Binder design notes: a nanobody against the archaeal ribosomal protein eL33

The target is large ribosomal subunit protein eL33 from Candidatus Parvarchaeota, possibly one domain of it.

Target sequence: MAKIVSYKRGRKTQKMNQAIASIEKVSNREEAGKYIGKRVEIAFSKTSIKGVVVKPHGNRGKVVIRFRRGLPGQAMNREIKLD

Starting nanobody, with residues numbered sequentially along the chain as in the target: QVQLVESGGGLVQAGGSLRLSCAASGNLSNFHIWGWYRQTPGSQRELVATIYIDKGKPAGNTNYVDSVKGRFTISGDNAKNTVYLQMSSLKPEDTAVYYCNLYDFPDDDDGFDDYWGQGTQVTVSS

Predicted starting complex, target first:
Amino acid sequence: MAKIVSYKRGRKTQKMNQAIASIEKVSNREEAGKYIGKRVEIAFSKTSIKGVVVKPHGNRGKVVIRFRRGLPGQAMNREIKLD
Amino acid sequence: QVQLVESGGGLVQAGGSLRLSCAASGNLSNFHIWGWYRQTPGSQRELVATIYIDKGKPAGNTNYVDSVKGRFTISGDNAKNTVYLQMSSLKPEDTAVYYCNLYDFPDDDDGFDDYWGQGTQVTVSS
Repeated sequence: MAKIVSYKRGRKTQKMNQAIASIEKVSNREEAGKYIGKRVEIAFSKTSIKGVVVKPHGNRGKVVIRFRRGLPGQAMNREIKLD
Repeated sequence: QVQLVESGGGLVQAGGSLRLSCAASGNLSNFHIWGWYRQTPGSQRELVATIYIDKGKPAGNTNYVDSVKGRFTISGDNAKNTVYLQMSSLKPEDTAVYYCNLYDFPDDDDGFDDYWGQGTQVTVSS
């Protein structure tokens, strides 16, 4: 399981299409690196948004996820389904 | 617009080997991620392996589903815009249609493009 812990803006400043996420049982950068390329999906009430892990973030097992389109404003702490 | 064409599937006895290839037509961005998926009748498509490509750098991260670790190897050839899946120690449970997938990341875009091949059958007889 993964959770969004903060947002990142893409080059379109009106859309937050990237996020920093924590992954269950992942606590260091080496383990986070194994998730690069991992497919993800975040579900909302009527839709879902596909994304992918693109790089490690920091040294504590966080990752950057790039989503196919901008996240709604209330995505914080939502669970992300890892493929 | 990118099109993906898989090849290399077929019938092989258990313990044997096959090498799948997938070639992309068109221009790929500096960053892209290849994936191999497989699907059996009545099941959802399963991700098998991925490889992260950054053109001009050494081969990027690979990831594998646990059931194929040590038996399958994903690799890329940037000059040919091609990904491979080397499958060895094949088991009957590896029988599936194998699909090539590509996530392409334009440098200045907020999103990514998602492309799929039509699949190639792999059948492992006991």

Every structure and every verdict on binding below is computed, resting on a score for a modelled interface, and nothing here was measured.

1. The first variant carries Y103F/D110N, both in CDR3. In the starting design, the template here, Y103 lies against the target's R39. D110 touches G10, its side chain hydrogen-bonds to the backbone of R11 and K12, and its own backbone bonds to N17 and R66. Binding to the target is what is examined for the Y103F/D110N variant, and the predicted result is a gain over the template, so both substitutions carry forward. F103 now reaches V52 as well as R39, while N110 only grazes N17 and R66. D109 and D114 gain salt bridges to R66 and R39. Losing the tyrosine hydroxyl may suit greasy V52, but the pair can't be separated.

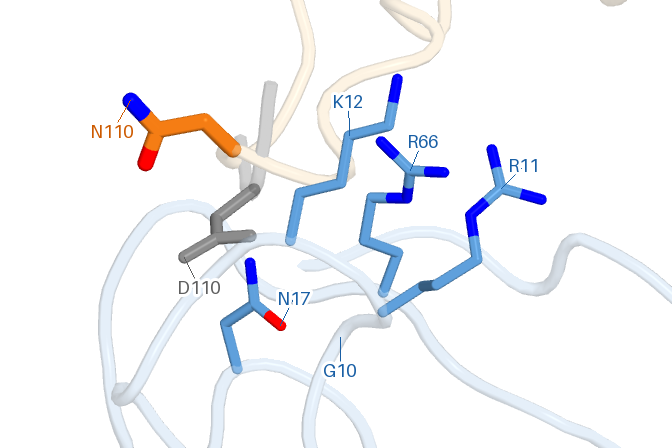
Close-up of D110N, with the old side chain in gray, the new one in orange and target residues G10, R11, K12, N17 and R66 in blue. Throughout, dashed lines are the polar contacts of just the one model drawn; a bond that most other predictions lack is treated as absent in the text.

2. Next is D108H, also in CDR3, where D108 rests on the target's K12. I'd call D108H neutral for binding the target, as a prediction, and the template stays as it was. H108 touches R11 and K12 and adds a backbone hydrogen bond to R66. Its neighbor D109 loses the salt bridge to R66 but bonds through its side chain to the backbone of T13. These gains and losses plausibly cancel, which suggests that a negative charge at 108 is not essential.

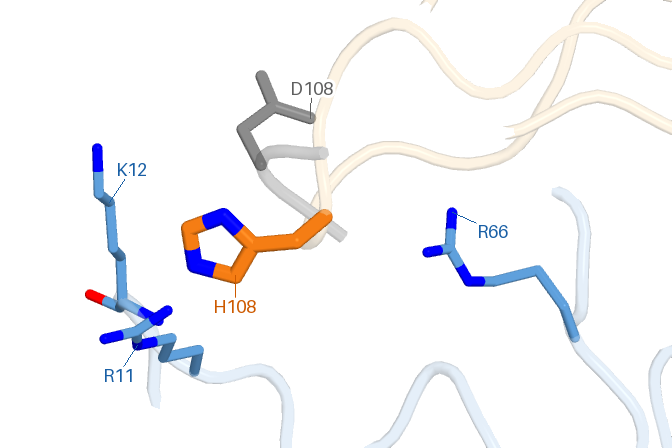
Close-up of D108H beside target residues R11, K12 and R66.

3. This variant combines D108Q/D114W in CDR3. In the template D108 sits against K12 and D114 forms a salt bridge with R39. In the D108Q/D114W variant, recognition of the target is predicted to be far poorer than in the template, and neither substitution is kept. The whole pose shifts. Q108 has no steady contact, W114 lies on G37, and Y37 of the binder loses its hydrogen bond to R39. A likely contributor is the swap of an acid for a bulky neutral ring beside a positive arginine, though D108Q came along too.

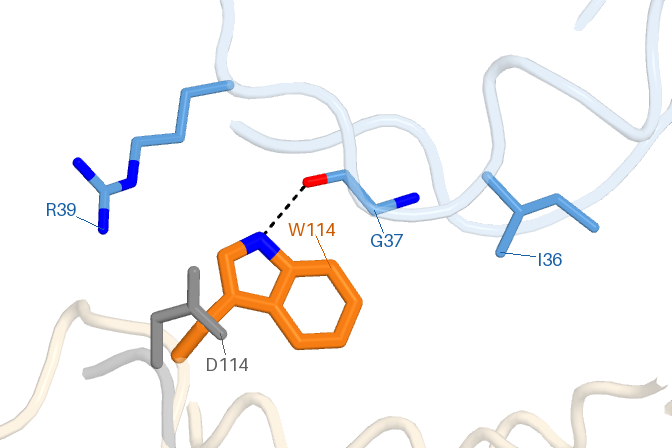
Close-up of D114W, with the old binder laid onto the new pose, near target residues I36, G37 and R39.

4. F105I changes a CDR3 phenylalanine that nestles against V52, V54 and R66 of the target. The complex between the target and the F105I variant is predicted to bind less tightly than the template, which is retained. I105 drops V52 and only brushes V54 and R66, and F31 in CDR1 also lets go of V54. Isoleucine is still hydrophobic, so the probable problem is lost size and the lost flat ring, which can cover both the valines and the arginine side chain.

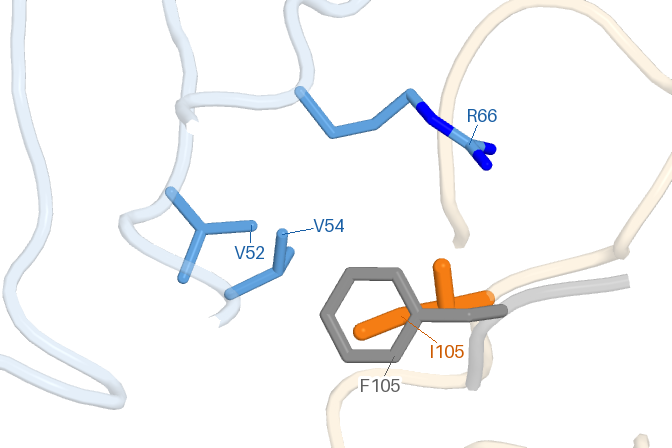
Close-up of F105I with target residues V52, V54 and R66.

5. F31L/F112Y pairs a CDR1 change with a CDR3 change. F31 touches V54, and F112 covers G51, V52, R66, F67 and R68. Binding to the target is what is examined for the F31L/F112Y variant, and the predicted result is a gain over the template, so both substitutions are carried forward. L31 has no steady contact with the target. Y112 keeps all five of its neighbors, and its backbone now hydrogen-bonds to R68. Retaining the aromatic ring at 112 probably preserves that broad surface, but which substitution brings the gain is not settled.

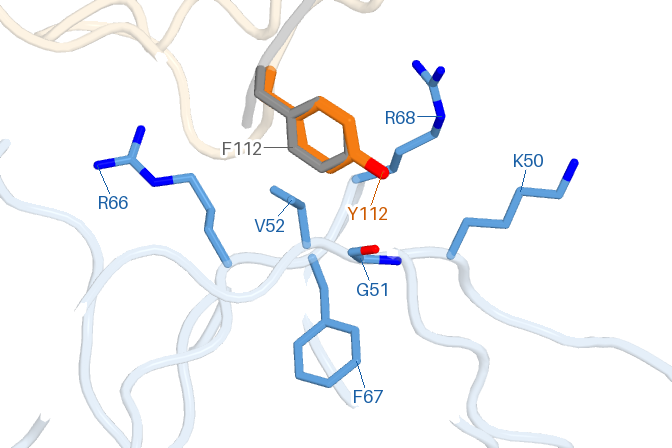
Close-up of F112Y with target residues K50, G51, V52, R66, F67 and R68.

6. I33L/G111I touches CDR1 and CDR3. I33 rests on I36 and G37, while G111 offers a backbone hydrogen bond to R66. I'd call I33L/G111I a loser for binding the target, again as a prediction, and the template stands. L33 turns to V54 instead, and I111 lies against R68 with the bond to R66 gone. Leucine is as greasy as isoleucine but shaped differently, and isoleucine is far bulkier than glycine, so either change could upset the fit.

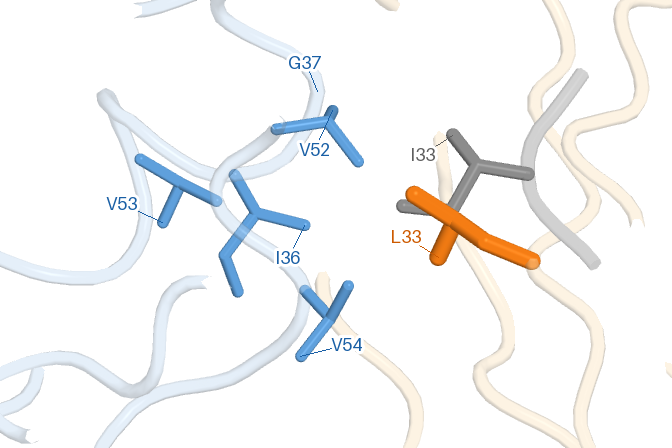
Close-up of I33L with target residues I36, G37, V52, V53 and V54.

7. N110L/Y112S alters two CDR3 positions. N110 touches T13 and N17 and bonds to N17 through its backbone. Y112 spreads over G51, V52, R66, F67 and R68, with a backbone bond to R68. In the N110L/Y112S variant, recognition of the target is predicted to be far poorer than in the template, so neither change is adopted. The model settles on no trustworthy placement, so there are no new contacts to read. Serine is small and has no ring to cover that patch, a plausible cause, but N110L may share the blame.

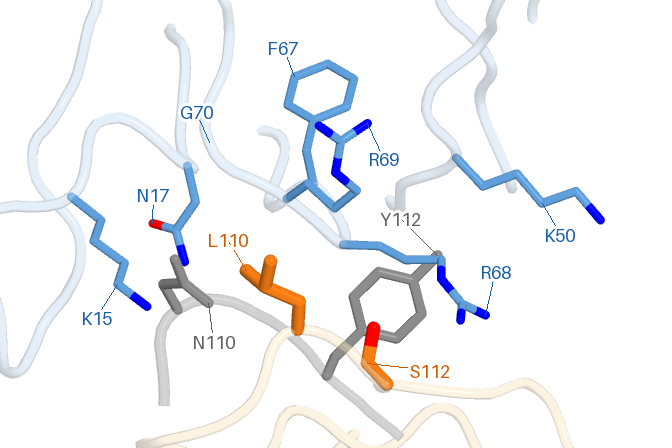
Close-up of Y112S and N110L, with target residues K15, N17, K50, F67, R68, R69 and G70.

8. Y52R sits in CDR2, where Y52 lies against I36 and V54. The complex between the target and the Y52R variant is predicted to bind more tightly than the template, and R52 becomes part of the new one. R52 keeps I36 but leaves V54, and N101 in CDR3 picks up a hydrogen bond to R39. The long aliphatic part of arginine can still cover an isoleucine. Charge offers no obvious explanation, since this face of the target is itself rich in lysine and arginine, and the contacts account for the gain only in part.

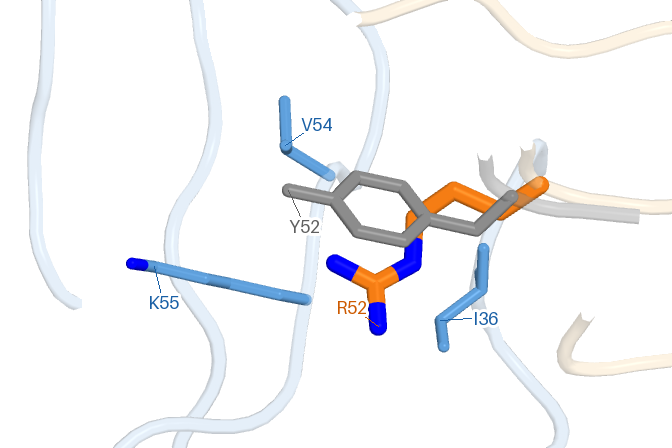
Close-up of Y52R with target residues I36, V54 and K55.

9. F103Y/N110T returns tyrosine to 103 and puts threonine at 110, both in CDR3. F103 lies on R39 and V52. N110 touches T13 and N17 and hydrogen-bonds to Q18. Binding to the target is what is examined for the F103Y/N110T variant, and the predicted result is a large loss relative to the template, which stays. Y103 keeps both its neighbors, but T110 merely skims N17 and R66, and N101 and D114 lose their polar links to R39. Threonine lacks asparagine's amide, which may explain the missing bond to Q18. The pairing leaves the blame shared.

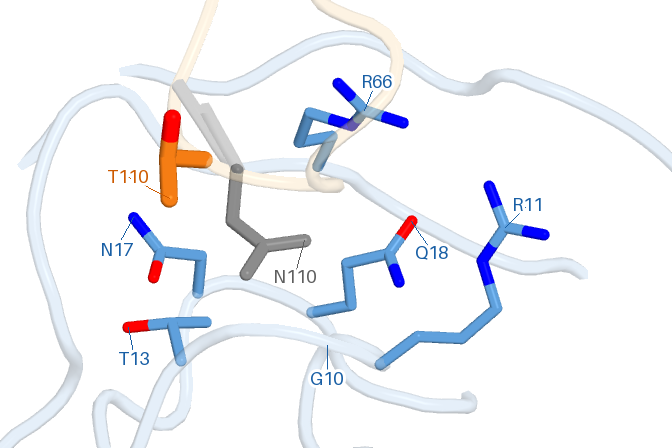
Close-up of N110T with target residues G10, R11, T13, N17, Q18 and R66.

10. D109S changes a CDR3 residue whose backbone hydrogen-bonds to R66. I'd call D109S neutral for binding the target, as predictions go, and the template is unchanged. S109 has only a faint contact with N17, and P106 also loses its backbone bond to R66. N110 gains one to N17 in return. The acid's charge seems dispensable here, perhaps because its link to R66 in this template runs through the backbone and not the carboxylate.

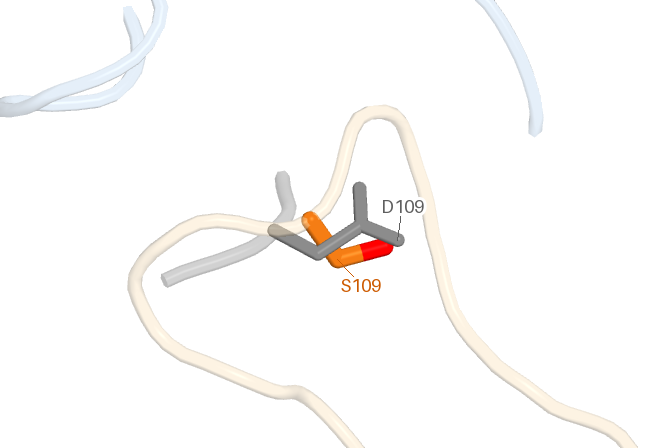
Close-up of D109S, where no target residue is close enough to be drawn.

11. F103Q tests CDR3 position 103 alone, where phenylalanine covers R39 and V52. In the F103Q variant, recognition of the target is predicted to be poorer than in the template, so F103 remains. Q103 gains a side-chain hydrogen bond to the backbone of G37 and still touches V52, but R39 is uncovered. The new polar bond evidently doesn't make up for the ring, probably because an aromatic face suits both the arginine and the valine.

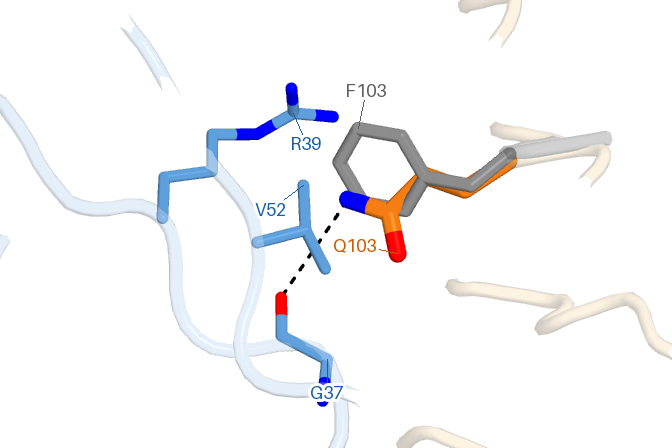
Close-up of F103Q with target residues G37, R39 and V52.

12. I33Q/N110Q brings glutamine into CDR1 and CDR3 together. I33 rests on G37, while N110 touches T13 and N17 and bonds to Q18. The complex between the target and the I33Q/N110Q variant is predicted to bind far less tightly than the template, which is kept. Q33 has only marginal contact with I36 and G37, and Q110 only marginal contact with T13, N17 and R66, without the bond to Q18. A polar chain at a greasy spot and a longer amide at 110 are both reasonable suspects.

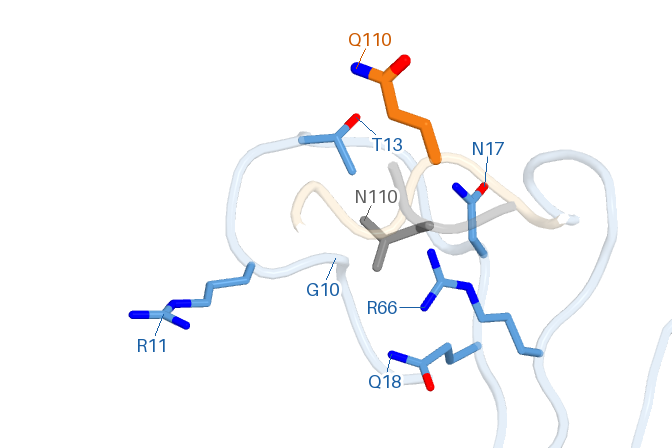
Close-up of N110Q with target residues G10, R11, T13, N17, Q18 and R66.

13. L28I/Y112F pairs a CDR1 change with a CDR3 one. L28 has no steady contact. Y112 covers G51, V52, R66, F67 and R68, and its side chain hydrogen-bonds to the backbone of G51. Binding to the target is what is examined for the L28I/Y112F variant, and the predicted result is near parity with the template, which stays in place. I28 is equally detached, while F112 keeps the whole patch and adds K50. The ring thus seems to matter more at 112 than the hydroxyl.

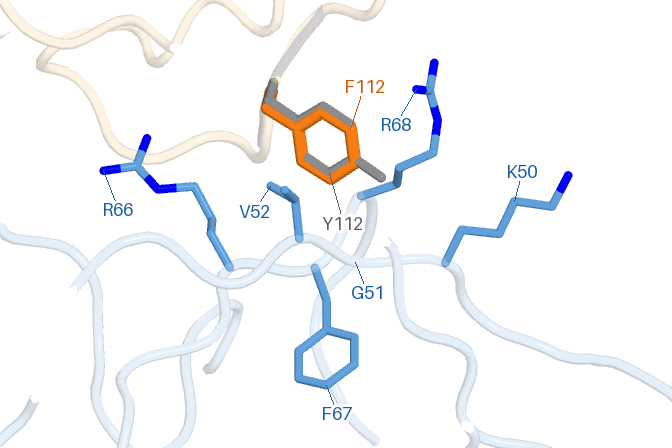
Close-up of Y112F with target residues K50, G51, V52, R66, F67 and R68.

14. F103N again changes 103 alone, replacing the phenylalanine that lies on R39 and V52. I'd call F103N a heavy loser for binding the target, by prediction, and the template holds. N103 makes only slight contact with the same two residues. Asparagine is short as well as polar, so it likely leaves both of them poorly covered.

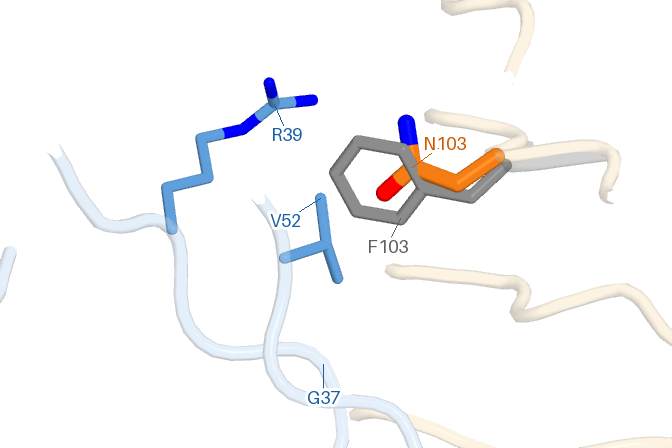
Close-up of F103N with target residues G37, R39 and V52.

15. I33W/P106R joins a CDR1 change to a CDR3 one. I33 rests on G37, and P106 gives a backbone hydrogen bond to R66. In the I33W/P106R variant, recognition of the target is predicted to be far poorer than in the template, and neither substitution goes forward. The model offers no reliable placement, so no contacts can be compared. Tryptophan may be too large for the spot, and an added positive charge near R66 is unlikely to help, but the two effects can't be told apart.

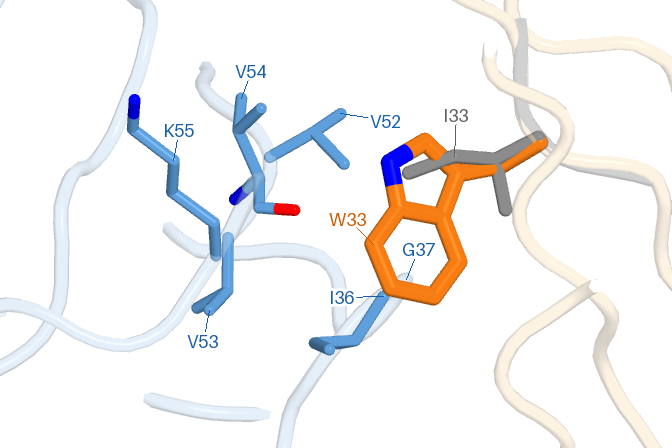
Close-up of I33W, with the variant laid onto the earlier design's pose, near target residues I36, G37, V52, V53, V54 and K55.

16. I33V isolates CDR1 position 33, where isoleucine lies against G37. The complex between the target and the I33V variant is predicted to bind far less tightly than the template, so I33 stays. V33 touches I36 instead of G37. Valine is just one methylene shorter, and the lost bulk may loosen the fit, yet so large a drop is more than these contacts explain.

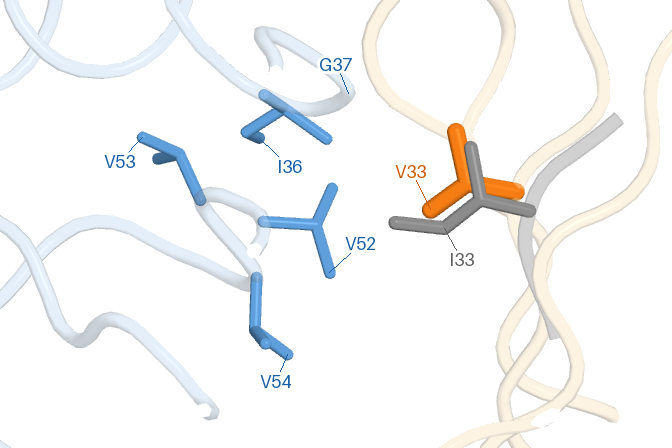
Close-up of I33V with target residues I36, G37, V52, V53 and V54.

The overall best is therefore the Y52R variant from paragraph 8, which carries F31L, Y52R, Y103F, D110N and F112Y and is predicted to bind far better than the starting design: QVQLVESGGGLVQAGGSLRLSCAASGNLSNLHIWGWYRQTPGSQRELVATIRIDKGKPAGNTNYVDSVKGRFTISGDNAKNTVYLQMSSLKPEDTAVYYCNLFDFPDDDNGYDDYWGQGTQVTVSS

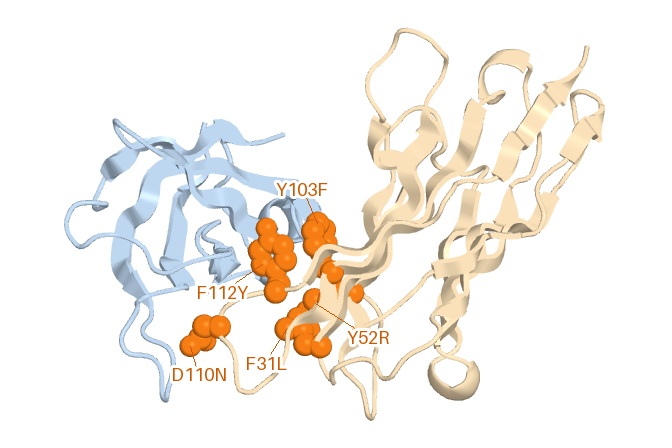
The whole final complex, with the target in pale blue, the binder in pale orange and the side chains that differ from the start as orange spheres.

What does this target want from a binder? The predictions favor broad aromatic side chains in CDR3, laid over a surface that mixes valines with arginines. F105 covers V52, V54 and R66, and isoleucine there is predicted to be worse. F103 covers R39 and V52, and both polar replacements tested alone lose. Tyrosine at 103 is less clear, since it was only ever changed together with 110. At 112, phenylalanine and tyrosine look interchangeable, while serine appeared only in a failing pair.

Position 33 favors isoleucine. Valine alone is predicted to cost a lot, and leucine, glutamine and tryptophan all sit in losing pairs. Position 52 favors arginine over tyrosine, for reasons the contacts only partly show. At 110, asparagine is the best residue seen, touching T13 and N17 and bonding to Q18, but no change there was tested alone.

The target's face is strongly basic, so acids can help where they meet an arginine, as D114 does with R39. Replacing D114 with tryptophan came with a large predicted loss, though alongside D108Q. Not every acid matters, since D108H and D109S are both predicted to be about neutral. The backbone links from P106 and G111 to R66 also look worth keeping, with the caveat that both positions were changed only in pairs. The things to avoid are small or polar side chains where the aromatic rings sit, and any change of size at 33.